# Mutating a nanobody against a bacterial UPF0033 domain-containing protein

Target, a bacterial UPF0033 domain-containing protein: MVKPGSFKLEDRSYCVDLRGWMCPYPKYMLDPIFEKLPAGGGQVTILVDCPSASTDVPDAARKKGYAVRDVSWINDGEWQIVIDY

Starting nanobody (both chains are numbered sequentially): EVQLVESGGGLVQPGGSLRLSCAASGRTSILYLMGWFRQAPGQEREFVALISRDGRIIDYSDSAKGRFTISRDNAKNTVYLQMNSLKPEDTGVYFCAAGSAEDLGYRYWGQGTQVTVSS

The predicted pose of the binder on its target:
Amino acid sequence: MVKPGSFKLEDRSYCVDLRGWMCPYPKYMLDPIFEKLPAGGGQVTILVDCPSASTDVPDAARKKGYAVRDVSWINDGEWQIVIDY
Amino acid sequence: EVQLVESGGGLVQPGGSLRLSCAASGRTSILYLMGWFRQAPGQEREFVALISRDGRIIDYSDSAKGRFTISRDNAKNTVYLQMNSLKPEDTGVYFCAAGSAEDLGYRYWGQGTQVTVSS
């Protein structure tokens, strides 16, 4: 079941869409996002649309001990952040 | 679904104080972050303050720090913004916003309450 703002891409791979969230909200959503992910590891892709989130979200994930695999520009004003959990 | 209703706005002189309230109703157990944004005429909406459900995360914009205090009453599902030492540049519509942890990033906004600081 897919809800607004998040969906499963494939087995143990998820996308969380935080576009439309004004900074600084995206970086503070990491803890509840990771708490809801299934145990055993996987990957989560986070979409953001504010410039400070494109650096703040990767920084916050690294502080939690997660690996940041990619930070990509996907559109004017939009970023994709890929995190291994 | 979640509904957010702001209150407490009004007209106040420079140096005065106001206390804004944001009452949440509906599926409030899913809410994690709540906070305040404001928008002056002709300006983009800007961050003011936020607080997490357990109160461990609190953040303020530079313009709010030292003058505004955000707090939360979980029994009433209400977030407050105490605004002191108000200035004309604080004038605008103040919006309550909330984010959900259970839906992995869903967001909610209130309709806004007007704050006017003028002599």

All structures and outcomes described here are model predictions, not experimental measurements.

## Trial 1: L50Y

The starting design is the current lead. Its Leu50, in CDR2, rests against the target's Pro24, Tyr25 and Tyr28. The binder bearing L50Y is predicted to underperform the current lead. The model cannot place this variant reliably, so its contacts are unknown. A rigid phenol ring may be too bulky for the space that leucine fills.

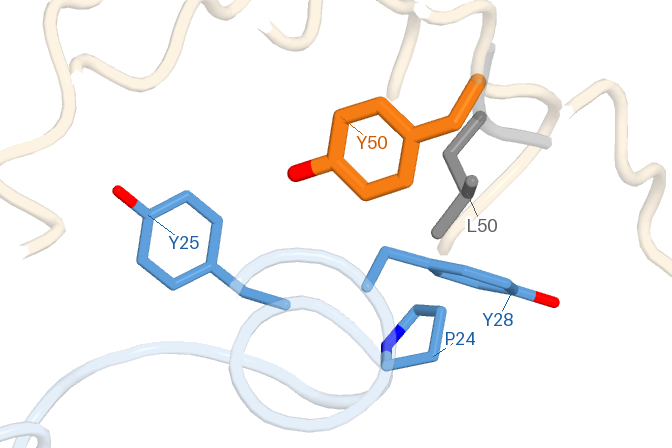
L50Y beside target Pro24, Tyr25 and Tyr28, with the old side chain gray, the new one orange and target residues blue. Dashes in these pictures mark polar contacts in a single prediction; some don't hold up in repeat predictions, and the text doesn't count them.

## Trial 2: G35R

Binder Gly35, in CDR1, hydrogen-bonds through its backbone to target Tyr25. Predicted affinity after G35R stands below that of the current lead. No dependable bound arrangement emerges. Glycine has no side chain, and a long, charged one probably takes up room that the target's tyrosine needs.

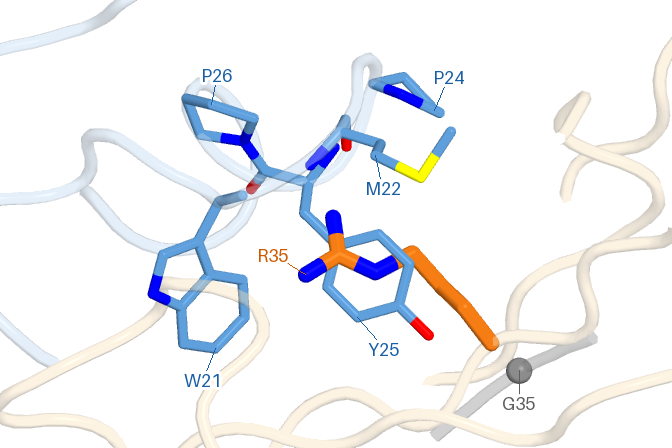
G35R, overlaid on the earlier design's pose, with target Trp21, Met22, Pro24, Tyr25 and Pro26.

## Trial 3: G35S, L50A and G99A

Binder Gly35 and Leu50 both meet target Tyr25, while Gly99 in CDR3 only grazes target Trp21 and Tyr25. After G35S, L50A and G99A, the binder is expected to hold the target about as tightly as the current lead does.

Ser35 lies against target Tyr25 and hydrogen-bonds to it, and Ala99 contacts target Trp21, Tyr25 and Met29. However, Ala50 loses touch with the target, and binder Leu33 gives up target Met29. Gains and losses may cancel, and the starting design stays in the lead.

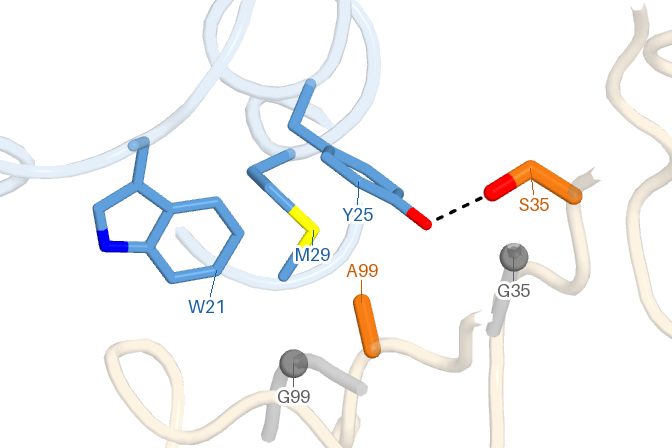
G99A and G35S with target Trp21, Tyr25 and Met29.

## Trial 4: Y32F, L33F and Y106N

In CDR1, binder Tyr32 touches target Pro32, and Leu33 sits against the target's helical Tyr25, Tyr28 and Met29. Tyr106 in CDR3 brushes target Pro4 and Trp21. The predicted binding outlook for Y32F, L33F and Y106N is likely negative. The modelled complex is too uncertain to read. Phe33 could crowd the helix, but the three mutations cannot be judged separately.

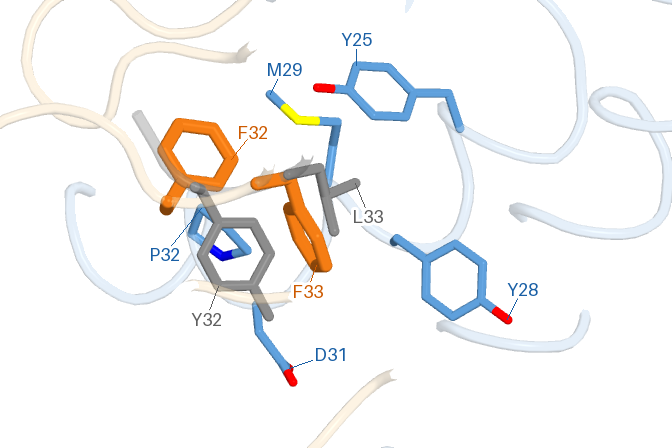
L33F and Y32F with target Tyr25, Tyr28, Met29, Asp31 and Pro32.

## Trial 5: G99A

Here binder Gly99, with its faint contact to target Trp21 and Tyr25, is mutated alone. Per the model, binding after G99A moves upward relative to the current lead, and this variant takes its place.

Ala99 settles against both aromatic rings. Its methyl group probably fills a small hydrophobic gap, and it may also stiffen the loop. In hindsight, G35S and L50A together seem to have offset this benefit in trial 3.

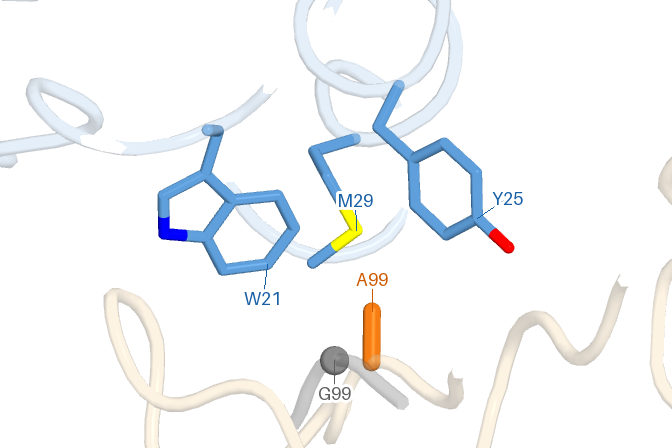
G99A with target Trp21, Tyr25 and Met29.

## Trial 6: R107L

Binder Arg107, in CDR3, lies along target Trp21 and hydrogen-bonds to the backbone of target Gly20. R107L appears to improve predicted binding and joins G99A in the current lead.

Leu107 contacts both Trp21 and Tyr25 of the target, and binder Ala97 now also nestles against Tyr25. A nonpolar fit among these rings seems to be worth more than the lost hydrogen bond, for which water can compete.

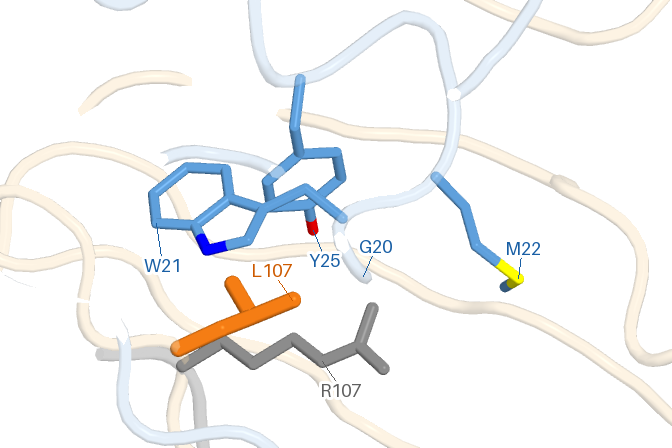
R107L with target Gly20, Trp21, Met22 and Tyr25.

## Trial 7: L104R

Binder Leu104, in CDR3, leans on the target helix at Pro32, Ile33 and Lys36. The binder bearing L104R is predicted to perform like the current lead, and the mutation is not kept.

Arg104 contacts target Pro4 instead. Binder Ala101 picks up target Pro32, while binder Gly105 loses a backbone hydrogen bond to target Trp21. This stretch of the loop seems able to trade one set of contacts for another at little cost.

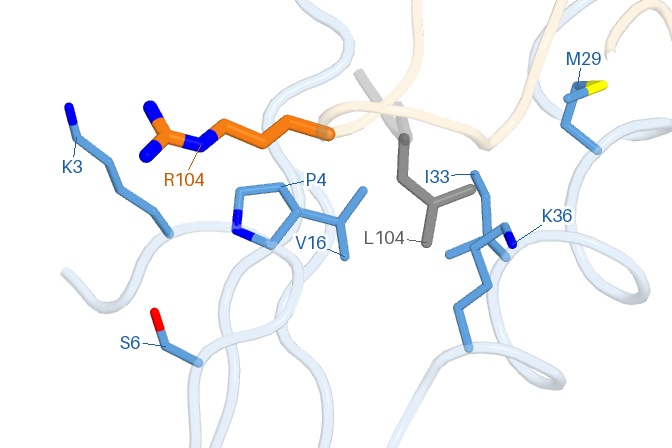
L104R with target Lys3, Pro4, Ser6, Val16, Met29, Ile33 and Lys36.

## Trial 8: D59G

Binder Asp59, in CDR2, both hydrogen-bonds to target Tyr28 and rests against it. Predicted affinity after D59G stands far below that of the current lead. Gly59 makes no lasting contact with the target. A carboxylate is a good acceptor for a tyrosine hydroxyl, so losing that pairing probably explains much of the drop, although glycine may also loosen the binder's backbone.

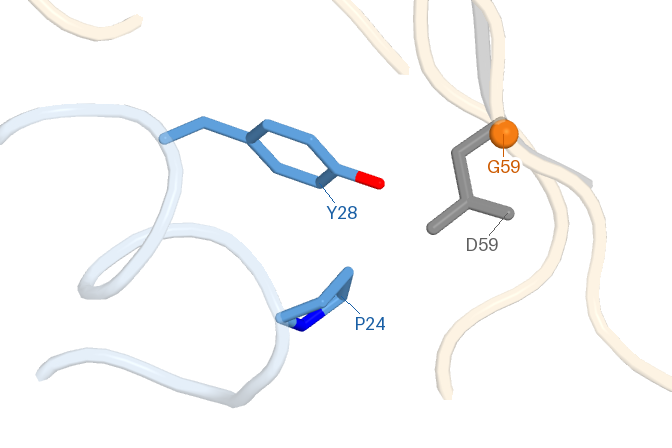
D59G with target Pro24 and Tyr28.

## Trial 9: L50R, D59S and Y106F

Binder Leu50 and Asp59 share target Tyr28, and Tyr106 skims target Trp21. After L50R, D59S and Y106F, the binder is expected to hold the target far more loosely than the current lead does.

The model finds no trustworthy placement. Arg50 would bring charge into a nonpolar patch, and Ser59 may be too short to replace the aspartate. Both explanations are plausible, but neither is isolated here.

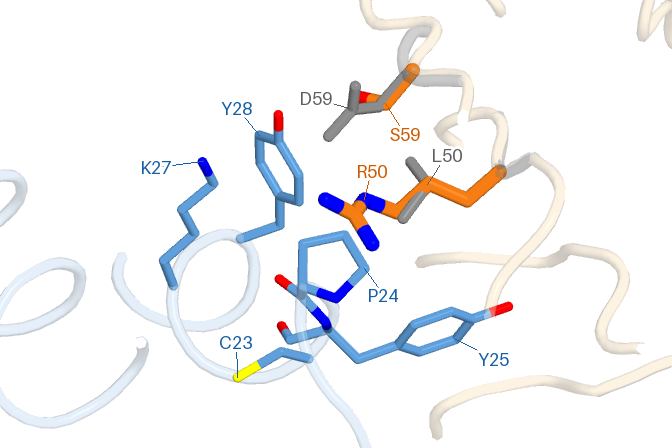
L50R and D59S, overlaid on the earlier design's pose, with target Cys23, Pro24, Tyr25, Lys27 and Tyr28.

## Trial 10: A97I

Binder Ala97, at the base of CDR3, touches target Tyr25 and forms a backbone hydrogen bond with it. The predicted binding outlook for A97I is likely negative.

Ile97 still contacts that tyrosine, but the hydrogen bond disappears, as does binder Ala99's contact with the ring. The branched side chain probably nudges Tyr25 out of its close fit. Extra hydrophobic bulk needs room to be useful.

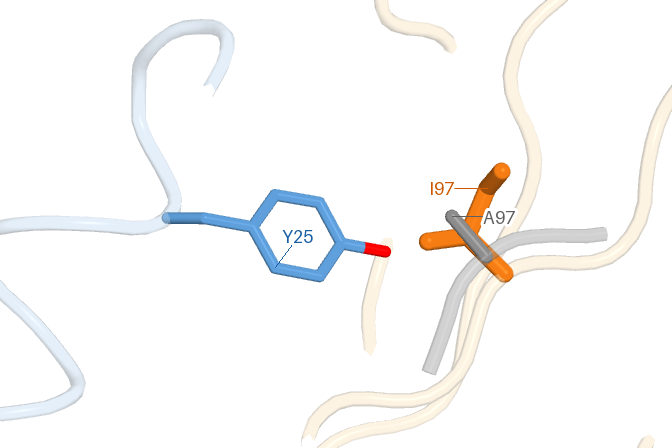
A97I with target Tyr25.

## Trial 11: A97G, Y106F and L107I

Binder Ala97 and Leu107 both contact target Tyr25. Leu107 also meets target Trp21, which Tyr106 only brushes. Per the model, binding after A97G, Y106F and L107I moves downward relative to the current lead.

Gly97 keeps the backbone hydrogen bond, but neither it nor Ile107 retains the nonpolar contact with Tyr25. Phe106 reaches target Lys3, while binder Ala99 loses target Met29 and binder Leu104 loses target Pro32. Looser packing around Tyr25 is a likely cause, though no single mutation can be blamed.

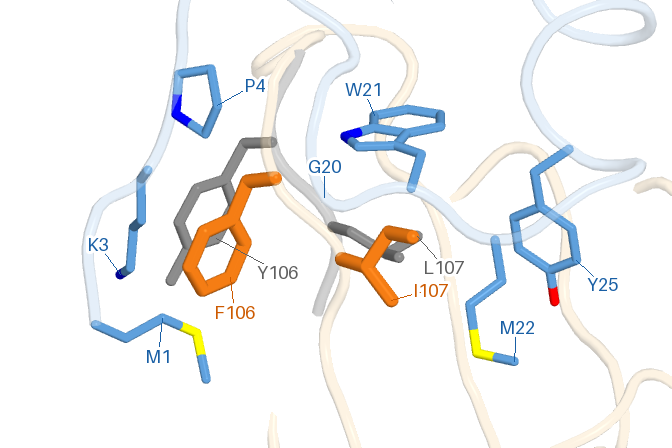
Y106F and L107I with target Met1, Lys3, Pro4, Gly20, Trp21, Met22 and Tyr25.

## Trial 12: Y32V, L50F and Y106N

Binder Tyr32 now covers target Met29 and Pro32, Leu50 meets target Pro24, Tyr25 and Tyr28, and Tyr106 remains peripheral. Together, Y32V, L50F and Y106N appear to impair predicted binding severely. The docking is too uncertain to assign contacts. A ring at position 50 recalls L50Y, but shrinking Tyr32 or replacing Tyr106 could also contribute.

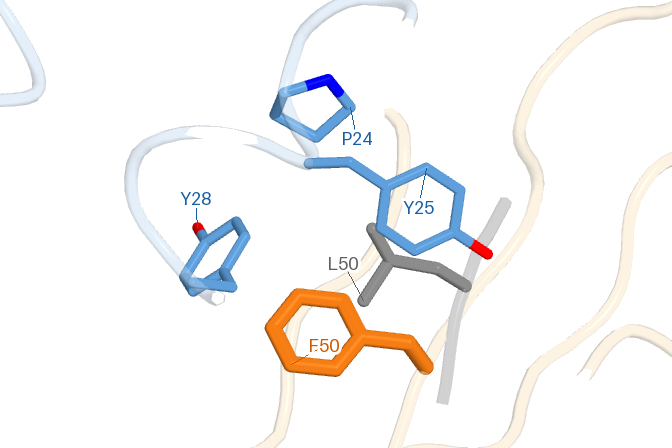
L50F with target Pro24, Tyr25 and Tyr28.

## Trial 13: G35D

Binder Gly35 still offers its backbone to target Tyr25. The binder bearing G35D is predicted to underperform the current lead by a wide margin.

Asp35 touches Tyr25 and hydrogen-bonds to it, but its neighbors suffer. Binder Leu50 loses contact with that tyrosine, Ala97 loses its hydrogen bond to it, and Leu33 loses target Met29. Crowding and the cost of burying a charge probably outweigh the new interaction.

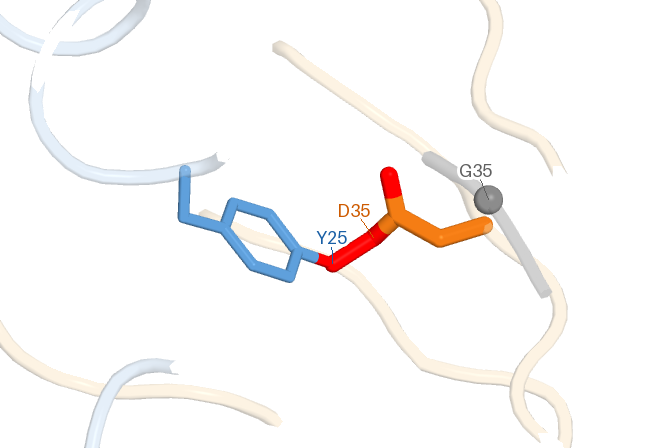
G35D with target Tyr25.

## Trial 14: S100N

Binder Ser100, in CDR3, has only marginal contact with target Met29. Predicted affinity after S100N stands level with that of the current lead, which is retained. Asn100 is equally marginal, so this exchange of polar side chains probably happens mostly in solvent.

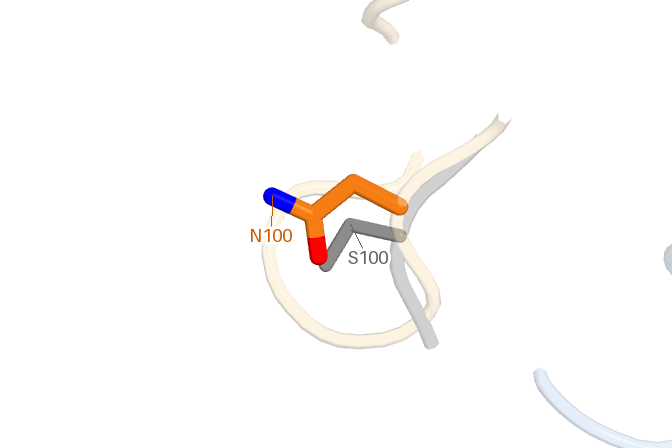
S100N, with no target residue near enough to be drawn.

## Trial 15: Y106F

Binder Tyr106, which skims target Trp21, is now mutated alone. After Y106F, the binder is expected to hold the target about as tightly as the current lead does, and the lead is unchanged.

Phe106 contacts target Val2, while binder Leu104 loses target Pro32. The hydroxyl seems dispensable, which points to the accompanying mutations as the source of the losses in trials 9 and 11.

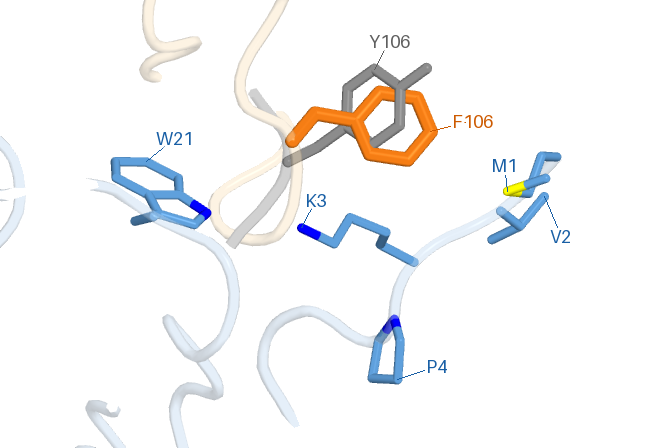
Y106F with target Met1, Val2, Lys3, Pro4 and Trp21.

## Trial 16: G35W

This mutation puts the largest side chain in place of binder Gly35, the backbone partner of target Tyr25. The predicted binding outlook for G35W is strongly negative. The model settles on no reliable complex. Arginine, aspartate and tryptophan differ in chemistry yet all score as losses here, which suggests a shortage of space. Only little serine has appeared in a variant that held level.

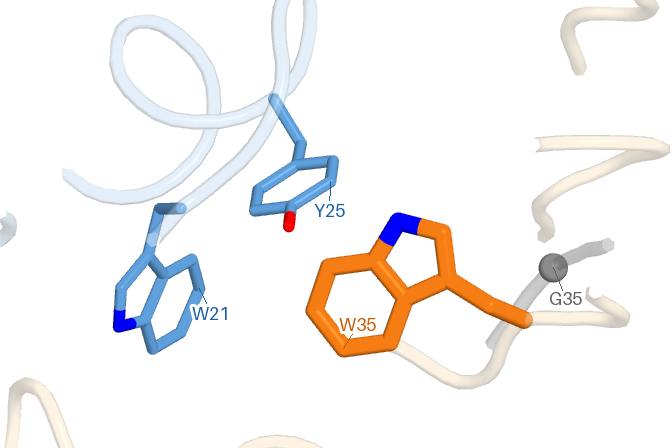
G35W with target Trp21 and Tyr25.

## Trial 17: L33R

Binder Leu33 sits against target Tyr25, Tyr28 and Met29. Per the model, binding after L33R moves sharply downward relative to the current lead. The variant's position on the target is unresolved. Two rings and a methionine form a largely nonpolar surface that probably suits compact leucine far better than a long, charged side chain.

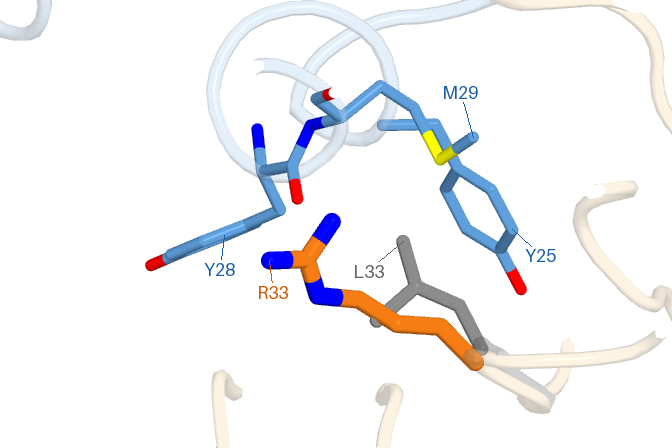
L33R, overlaid on the earlier design's pose, with target Tyr25, Tyr28 and Met29.

## Trial 18: Y106R

Binder Tyr106, lightly touching target Trp21, now becomes arginine. Y106R appears to improve predicted binding and enters the current lead alongside G99A and R107L.

Arg106 itself still only grazes Trp21, but the surrounding loop shifts. Binder Leu104 leaves target Pro32 and Lys36, reaches target Leu18, and takes over from binder Gly105 in making a backbone hydrogen bond to Trp21. Binder Ala101 gains target Pro32. The benefit may come from this rearrangement, although the contacts do not clearly explain it.

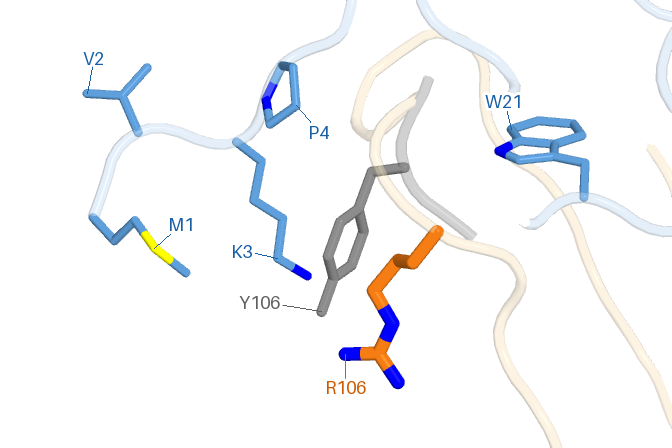
Y106R with target Met1, Val2, Lys3, Pro4 and Trp21.

## Trial 19: I30T, R56G and G105V

Binder Ile30 in CDR1 and Arg56 in CDR2 have no persistent target contacts, while Gly105 in CDR3 brushes target Lys3, Pro4 and Trp21. The binder bearing I30T, R56G and G105V is predicted to outperform the current lead, and all three mutations are kept.

Val105 rests against target Gly5, whereas Thr30 and Gly56 remain clear of the target. Binder Leu104 loses target Leu18 and Trp21, including the hydrogen bond. The new valine contact may help, but indirect effects of the other two mutations cannot be excluded.

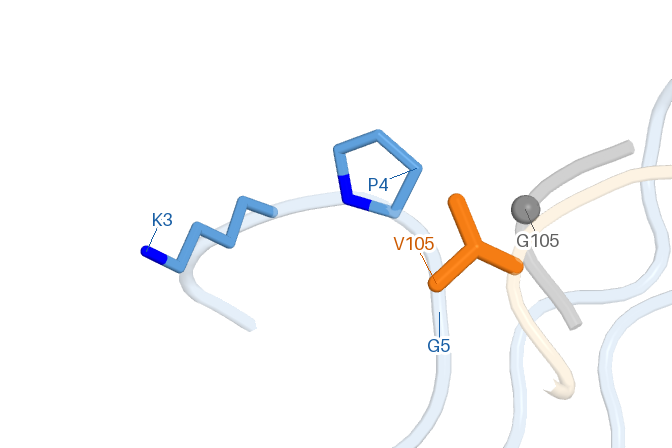
G105V with target Lys3, Pro4 and Gly5.

## The resulting design

The best design overall carries I30T, R56G, G99A, G105V, Y106R and R107L. It is predicted to bind far better than the starting nanobody, and its interface is modelled with confidence.

Final sequence: EVQLVESGGGLVQPGGSLRLSCAASGRTSTLYLMGWFRQAPGQEREFVALISRDGGIIDYSDSAKGRFTISRDNAKNTVYLQMNSLKPEDTGVYFCAAASAEDLVRLYWGQGTQVTVSS

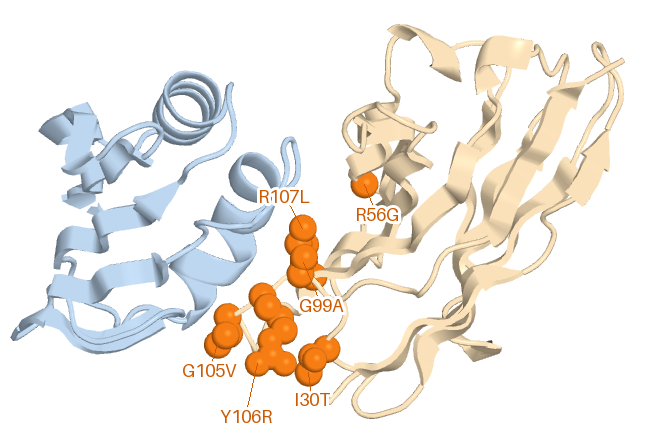
The final complex, with the target pale blue, the binder pale orange and the side chains that differ from the start as orange spheres.

## What this target wants from a binder

The predictions favor a close, mostly nonpolar fit around target Tyr25 and its neighbors Trp21, Tyr28 and Met29. Binder Gly35 and Ala97 leave room for Tyr25 and hydrogen-bond to it through their backbones. Alanine at 99 and leucine at 107 fill the space beside Trp21 and Tyr25, while leucines at 33 and 50 cover Tyr25 and Tyr28. The clearest polar requirement is binder Asp59, paired with target Tyr28.

Binder framework residues Phe37, Arg45, Phe47 and Trp109 cover target Met22 and Pro24, and binder Glu102 forms a salt bridge with target Lys36 in the final model, but none of these positions was tested. Binder positions 100 and 104 to 106 look more adaptable, with arginine favored at 106 and valine at 105 supported only in combination.

The predictions argue against bulk or charge at binder position 35, isoleucine at 97, an aromatic ring at 50, arginine at 33 and removal of the Asp59 side chain. They favor filling small gaps while preserving the fit around the target's two helical tyrosines.